Biochemist: The target is a bacterial ParE-like toxin domain protein from a type II toxin-antitoxin system: MKVYETQKFRRLREKLKSNTEKDALKNAIVEVVKNPLAYKKLKGEFKDMRRYKYTIDGQERRLIFKIEGDILYLVSFGPREGIYK

The starting design is a 93-residue minibinder: MKVKTKTVTKGDKSINLIYIISPSKDKNKPDDPYVWVFLQTGNNVEFLTIKVDEGVDEKELDIVVKRASELMGESEEEIRKIILDFIEKAKKQ

Where do they meet?

Structural biologist: The binder's second strand pairs with the target strand at Val3 to Glu5, while its third and fourth strands face target helices bearing Arg13, Lys26 and Val30. All structures and binding outcomes here are predictions, untested by experiment. Each design is compared with the parent, the best design so far.

Biochemist: What does p.Phe47Tyr do in the binder's fourth strand?

Structural biologist: Predicted affinity decreases. Phe47 rests against the target's Arg13 and Lys26, whereas tyrosine only grazes Arg13. The added hydroxyl may fit poorly between these long side chains.

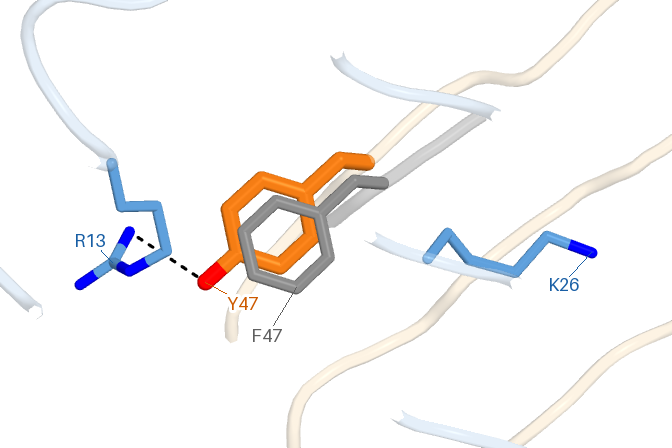
The p.Phe47Tyr site with target Arg13 and Lys26, with the old side chain gray, the new one orange and target residues blue. In every panel, a dashed line is a polar contact in that particular model; the text goes by what most predictions agree on, which may be fewer bonds.

Biochemist: And p.Tyr34Asp, in the third strand?

Structural biologist: Predicted affinity is essentially unchanged, so the parent stays. Tyr34 only brushes target Arg10, and aspartate finds no stable partner despite its complementary charge. Contacts from the binder's loop to target Thr6 and Gln7 disappear, at little apparent cost.

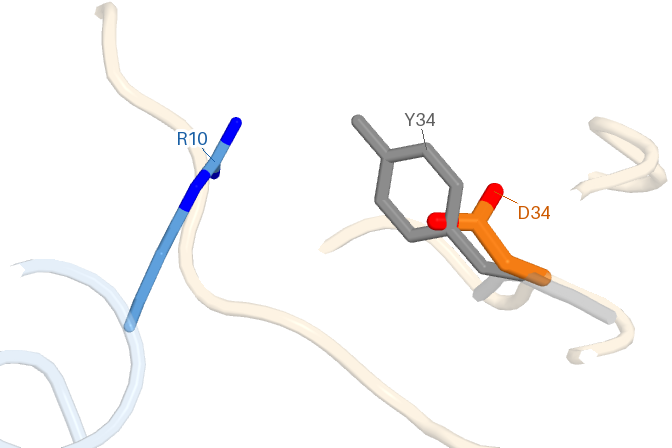
Close-up of p.Tyr34Asp with target Arg10.

Biochemist: How does p.Phe38Pro fare in that strand?

Structural biologist: It is a poorer predicted binder. Phe38 lies against target Lys26 and Val30, and proline keeps only Lys26. Proline offers less hydrophobic surface and lacks the amide hydrogen used in sheet pairing, either of which could matter.

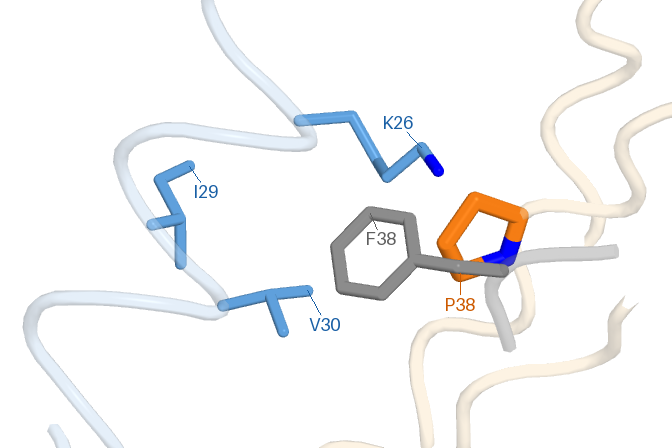
Position 38 in p.Phe38Pro, alongside target Lys26, Ile29 and Val30.

Biochemist: What about p.Tyr34Trp?

Structural biologist: Predicted affinity increases, and this becomes the parent. Tryptophan replaces tyrosine's glancing contact with target Arg10 but makes no lasting one itself in this model. Elsewhere, binder Lys4 now meets target Lys2. These contacts offer no clear explanation for the gain.

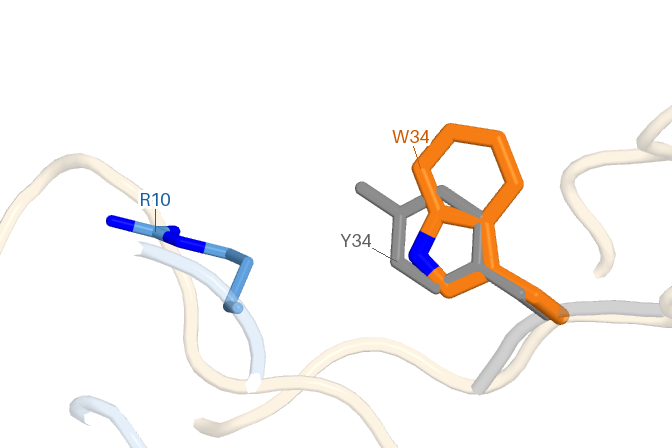
Target Arg10 and the p.Tyr34Trp mutation.

Biochemist: What happens with p.Trp36Leu, two residues along?

Structural biologist: This is a better predicted binder, and Leu36 is carried forward with Trp34. Tryptophan touches target Glu5, Arg13 and Ile29, while leucine retains only Arg13. The binder shifts, giving up some contacts at its N-terminus but bringing its Lys4, Asn16 and Ile18 against target Val3, Lys26 and Ile29, respectively. The smaller side chain may let the sheet settle more comfortably.

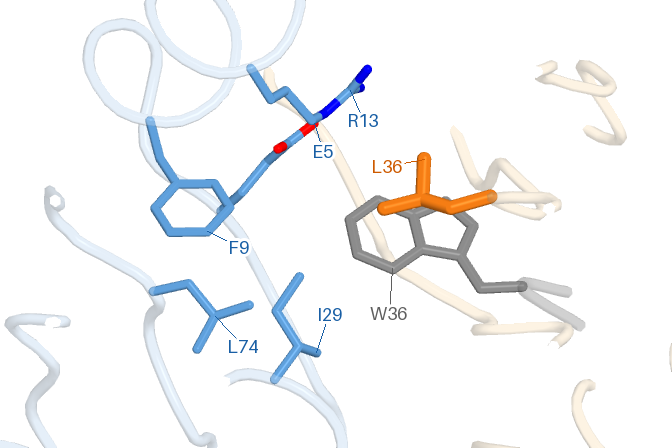
The p.Trp36Leu site among target Glu5, Phe9, Arg13, Ile29 and Leu74.

Biochemist: And p.Ser14Thr, in the second strand?

Structural biologist: Predicted affinity falls sharply, and the complex can no longer be modelled with confidence. Ser14 has no persistent contact with the target, so the interface doesn't explain this. The extra methyl might disturb the binder's own structure.

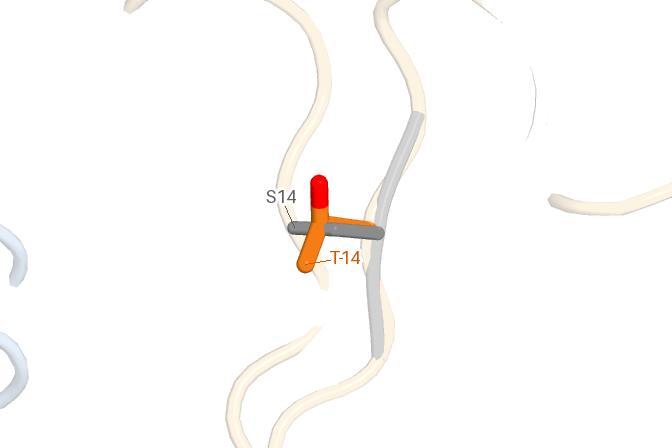
The p.Ser14Thr variant laid onto the parent's pose, with no target residue near enough to draw.

Biochemist: Further along that strand, what does p.Ile21Arg give?

Structural biologist: A much poorer predicted binder, with no reliable placement. Ile21 makes backbone hydrogen bonds with target Val3 and Glu5 and leans on Tyr4. Arginine has the same backbone groups, but isoleucine's β-branched side chain favors a strand and may hold them in position.

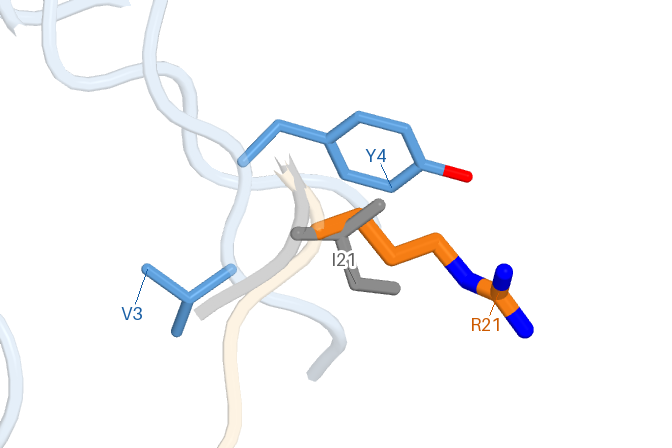
Close-up of p.Ile21Arg with target Val3 and Tyr4.

Biochemist: How about p.Pro23Ile, in the following loop?

Structural biologist: Predicted affinity is far lower. Pro23 nestles against target Glu5, Thr6 and Gln7. Isoleucine instead touches Tyr4, Glu5 and Tyr73 and forms a backbone hydrogen bond with Glu5. Binder Asp32 even gains a salt bridge to target Arg10, but contacts with target Val3, Lys22 and Val33 are lost elsewhere. Proline's rigidity may keep the wider interface aligned.

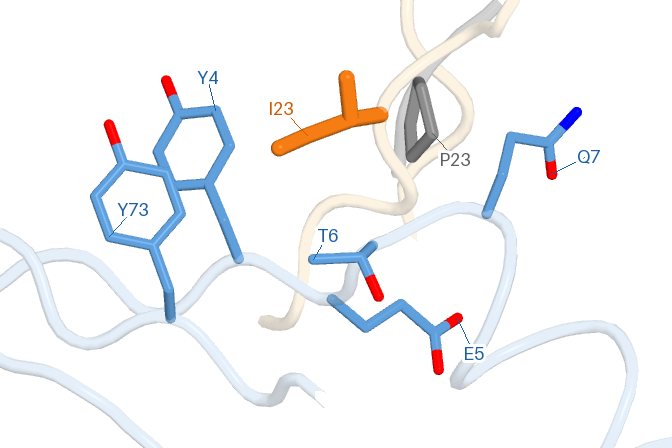
The p.Pro23Ile site with target Tyr4, Glu5, Thr6, Gln7 and Tyr73.

Biochemist: What follows from p.Gln40Pro, in the third strand?

Structural biologist: A large decrease in predicted affinity. Gln40 hydrogen-bonds to target Asp23 and Lys26, and proline, with no polar side chain, holds on to neither. The binder moves, its Ile18 reaching target Val30 and Val33, which apparently doesn't compensate.

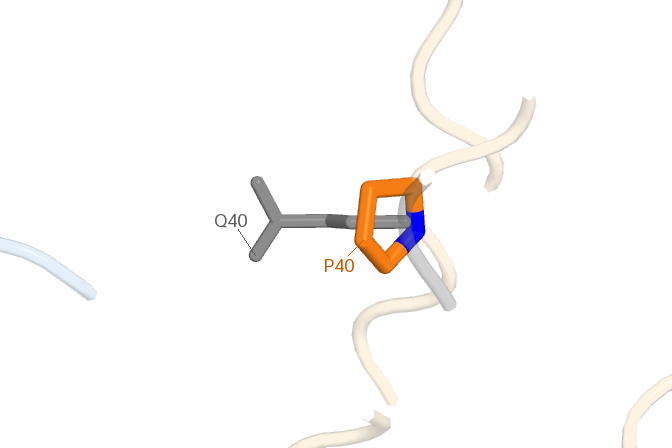
The parent laid onto the p.Gln40Pro pose, with no target residue close enough to draw.

Biochemist: And p.Gln40Asn?

Structural biologist: Predicted affinity is again much lower, this time without a trustworthy pose. Asparagine keeps the amide but is one methylene shorter. Together with the proline result, that suggests the polar group needs glutamine's reach to engage target Asp23 and Lys26.

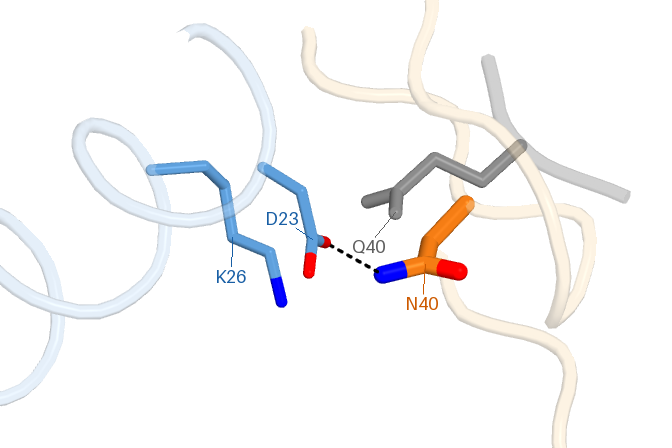
Target Asp23 and Lys26 beside p.Gln40Asn.

Biochemist: Near the binder's N-terminus, what does p.Lys4Arg do?

Structural biologist: Predicted affinity decreases. Like lysine, arginine lies against target Val3, and it adds packing on target Met1 and a hydrogen bond to that residue's backbone. However, binder Phe38 and Val45 lose target Lys22 and Asn19, respectively. The bulkier group may gain locally at the expense of the helical side of the site.

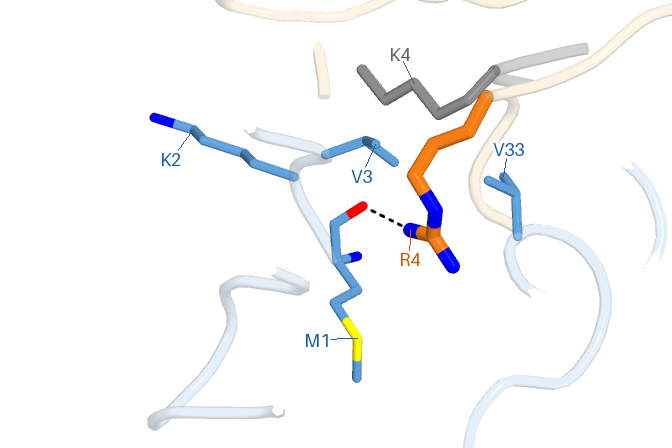
Close-up of p.Lys4Arg with target Met1, Lys2, Val3 and Val33.

Biochemist: What about p.Ile20Tyr, in the second strand?

Structural biologist: It is a far poorer predicted binder, and its position on the target is uncertain. Ile20 fits against target Val3, Tyr4 and Glu5, right beside the strand pairing. A large ring with a polar tip probably suits that space badly.

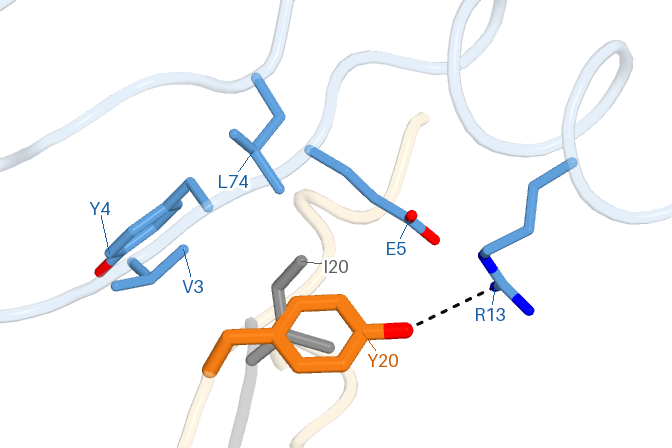
The p.Ile20Tyr site among target Val3, Tyr4, Glu5, Arg13 and Leu74.

Biochemist: And p.Ile18Val nearby?

Structural biologist: Predicted affinity drops steeply. Valine still touches target Ile29, as isoleucine does, and binder Asn16 gains target Val30, but the Phe38 and Val45 contacts with target Lys22 and Asn19 are lost. Removing one carbon may alter how the whole sheet sits.

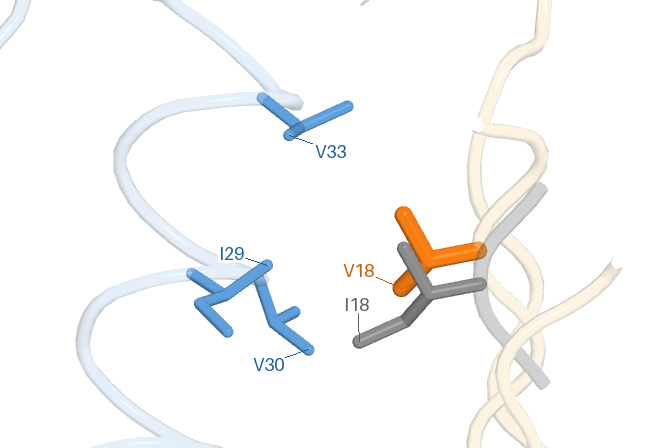
Target Ile29, Val30 and Val33 with p.Ile18Val.

Biochemist: How does p.Ile18Leu compare with the parent?

Structural biologist: Its predicted affinity is lower, though the loss is smaller than with valine. Leucine only skims target Val3, Ile29 and Val33, and binder Asn16, Phe38 and Val45 lose contacts with target Lys26, Lys22 and Asn19. Both isoleucine's size and its branching seem to count.

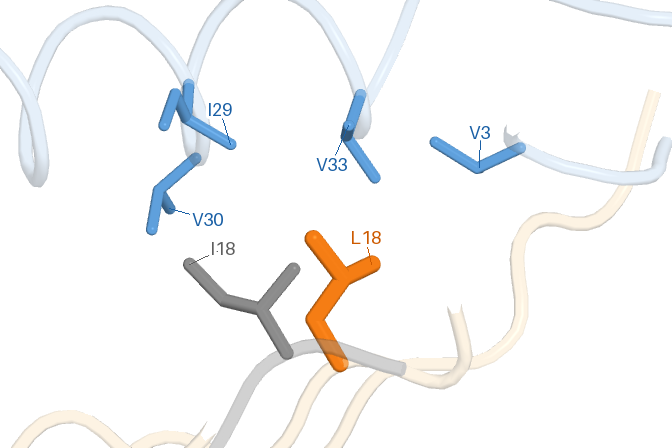
Close-up of p.Ile18Leu with target Val3, Ile29, Val30 and Val33.

Biochemist: What is the effect of p.Leu36Glu?

Structural biologist: Predicted affinity decreases greatly, and no dependable pose emerges. Leu36 packs against target Arg13. Glutamate could in principle pair with arginine, but this position faces a partly hydrophobic surface, where burying a charge is likely to be costly.

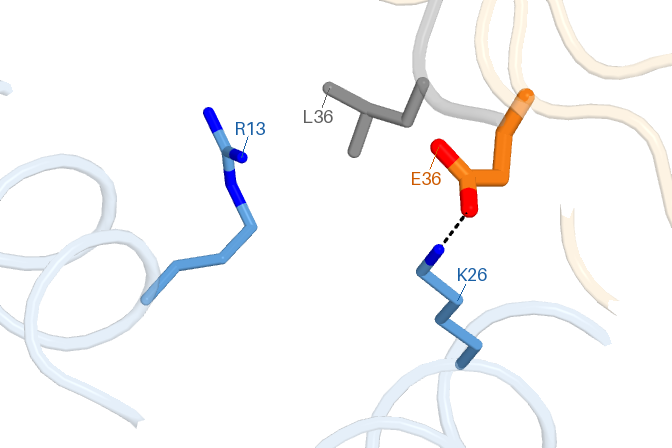
The p.Leu36Glu site with target Arg13 and Lys26.

Biochemist: And p.Lys25Trp, in the loop after the second strand?

Structural biologist: That makes a much poorer predicted binder, with no convincing docked arrangement. Lys25 makes only marginal contact with target Arg10, a like charge, so its contacts don't account for the loss. The loop may not accommodate a bulky aromatic group.

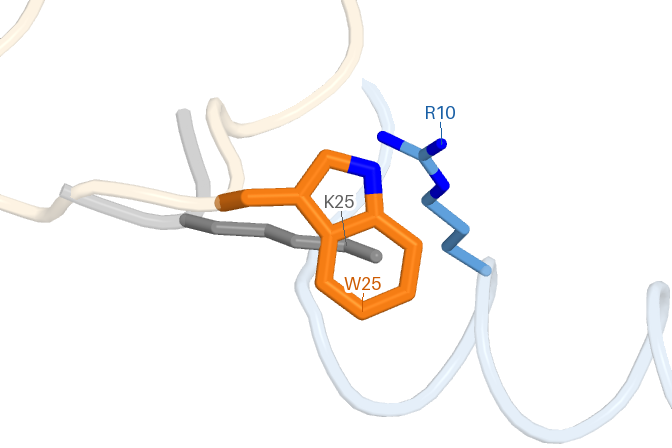
Target Arg10 beside p.Lys25Trp.

Biochemist: What does p.Ile20His give?

Structural biologist: Far lower predicted affinity, and an unresolved binding mode. Histidine is smaller than tyrosine, yet it too replaces the aliphatic group against target Val3, Tyr4 and Glu5 with a flat, more polar ring. Both results suggest a preference for isoleucine's compact, nonpolar shape.

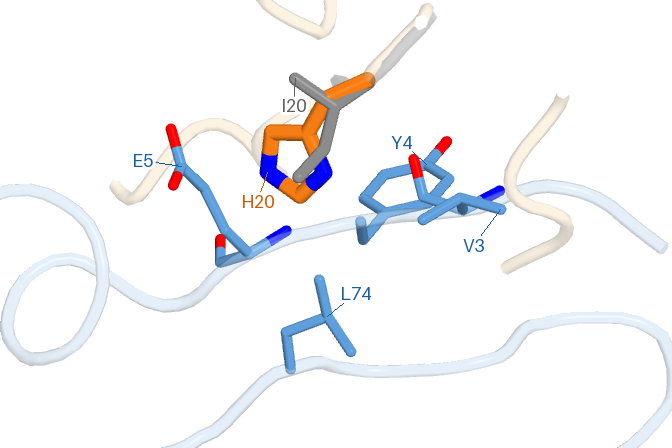
The p.Ile20His variant laid onto the parent's pose, with target Val3, Tyr4, Glu5 and Leu74.

Biochemist: How does p.Ile21Met fare?

Structural biologist: Predicted affinity falls heavily, leaving no credible pose. Methionine is hydrophobic and uncharged, so charge alone is unlikely to explain the arginine result. Both are flexible and lack the β-branch that may support packing on target Tyr4 and pairing with Val3 and Glu5.

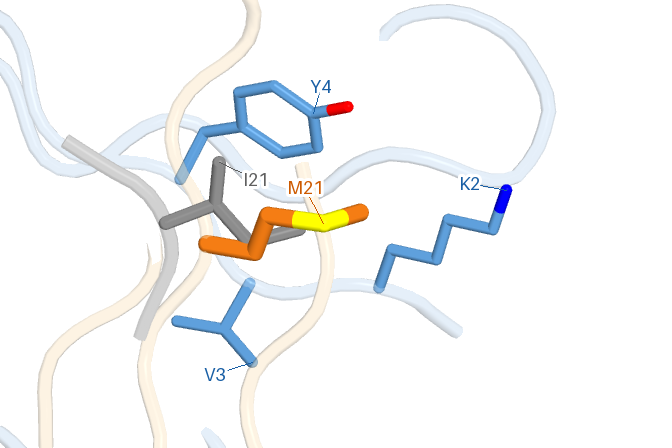
The p.Ile21Met variant laid onto the parent's pose, with target Lys2, Val3 and Tyr4.

Biochemist: And p.Lys4Ser?

Structural biologist: Predicted affinity is higher, and this becomes the parent. Serine gives up lysine's packing on target Val3 and hydrogen-bonds to the backbone of target Met1, while binder Gln93 gains target Lys2. Arginine also bonds to that backbone, so the advantage may lie in doing so with a small, neutral side chain that spares the helix contacts.

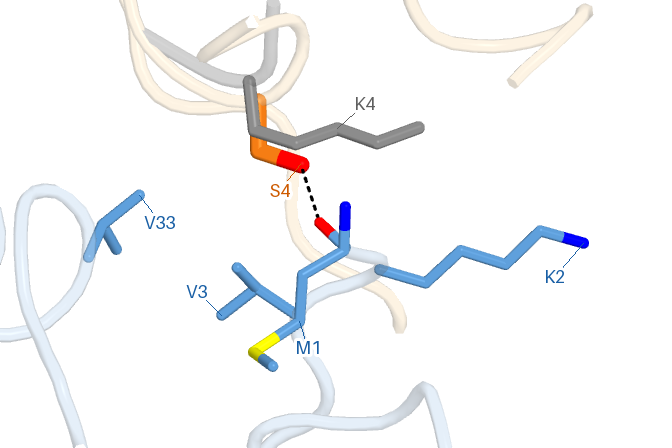
The p.Lys4Ser site with target Met1, Lys2, Val3 and Val33.

Biochemist: Which design is best overall?

Structural biologist: The one carrying p.Lys4Ser+p.Tyr34Trp+p.Trp36Leu, a much better predicted binder than the start, with a confidently modelled interface. Its sequence is: MKVSTKTVTKGDKSINLIYIISPSKDKNKPDDPWVLVFLQTGNNVEFLTIKVDEGVDEKELDIVVKRASELMGESEEEIRKIILDFIEKAKKQ

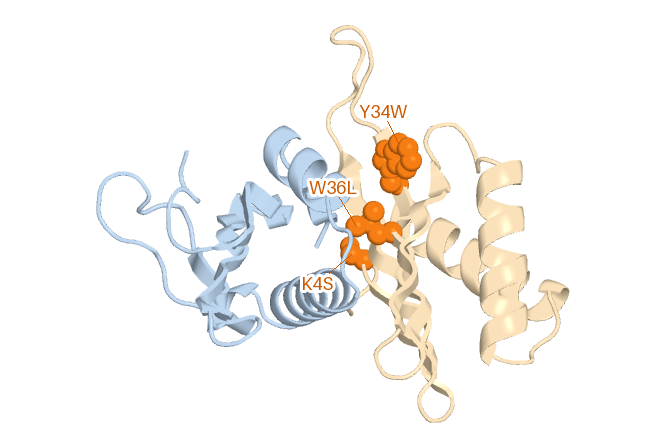
The final complex, with the target pale blue, the binder pale orange and side chains that differ from the start as orange spheres.

Biochemist: So what does this target want from a binder?

Structural biologist: The predictions favor a strand paired with target Val3 to Glu5, with β-branched isoleucines at binder positions 20 and 21, followed by a rigid Pro23. Against the target's helices, they favor Ile18 on Ile29, a medium-sized hydrophobic Leu36 on Arg13, phenylalanines at 38 and 47 against Lys22, and Gln40 long enough to reach Asp23 and Lys26. At the edges, they prefer a small Ser4 bonding to the backbone of target Met1, and Trp34, which rests on target Arg10 in the final model.

They disfavor polar rings at binder position 20, unbranched chains at 21, an acid at 36 and proline at 38 or 40. Ser14 and Lys25 seem best kept despite making little contact. Even conservative swaps can lower predicted affinity, and a new local contact is worth judging against what the rest of the sheet loses.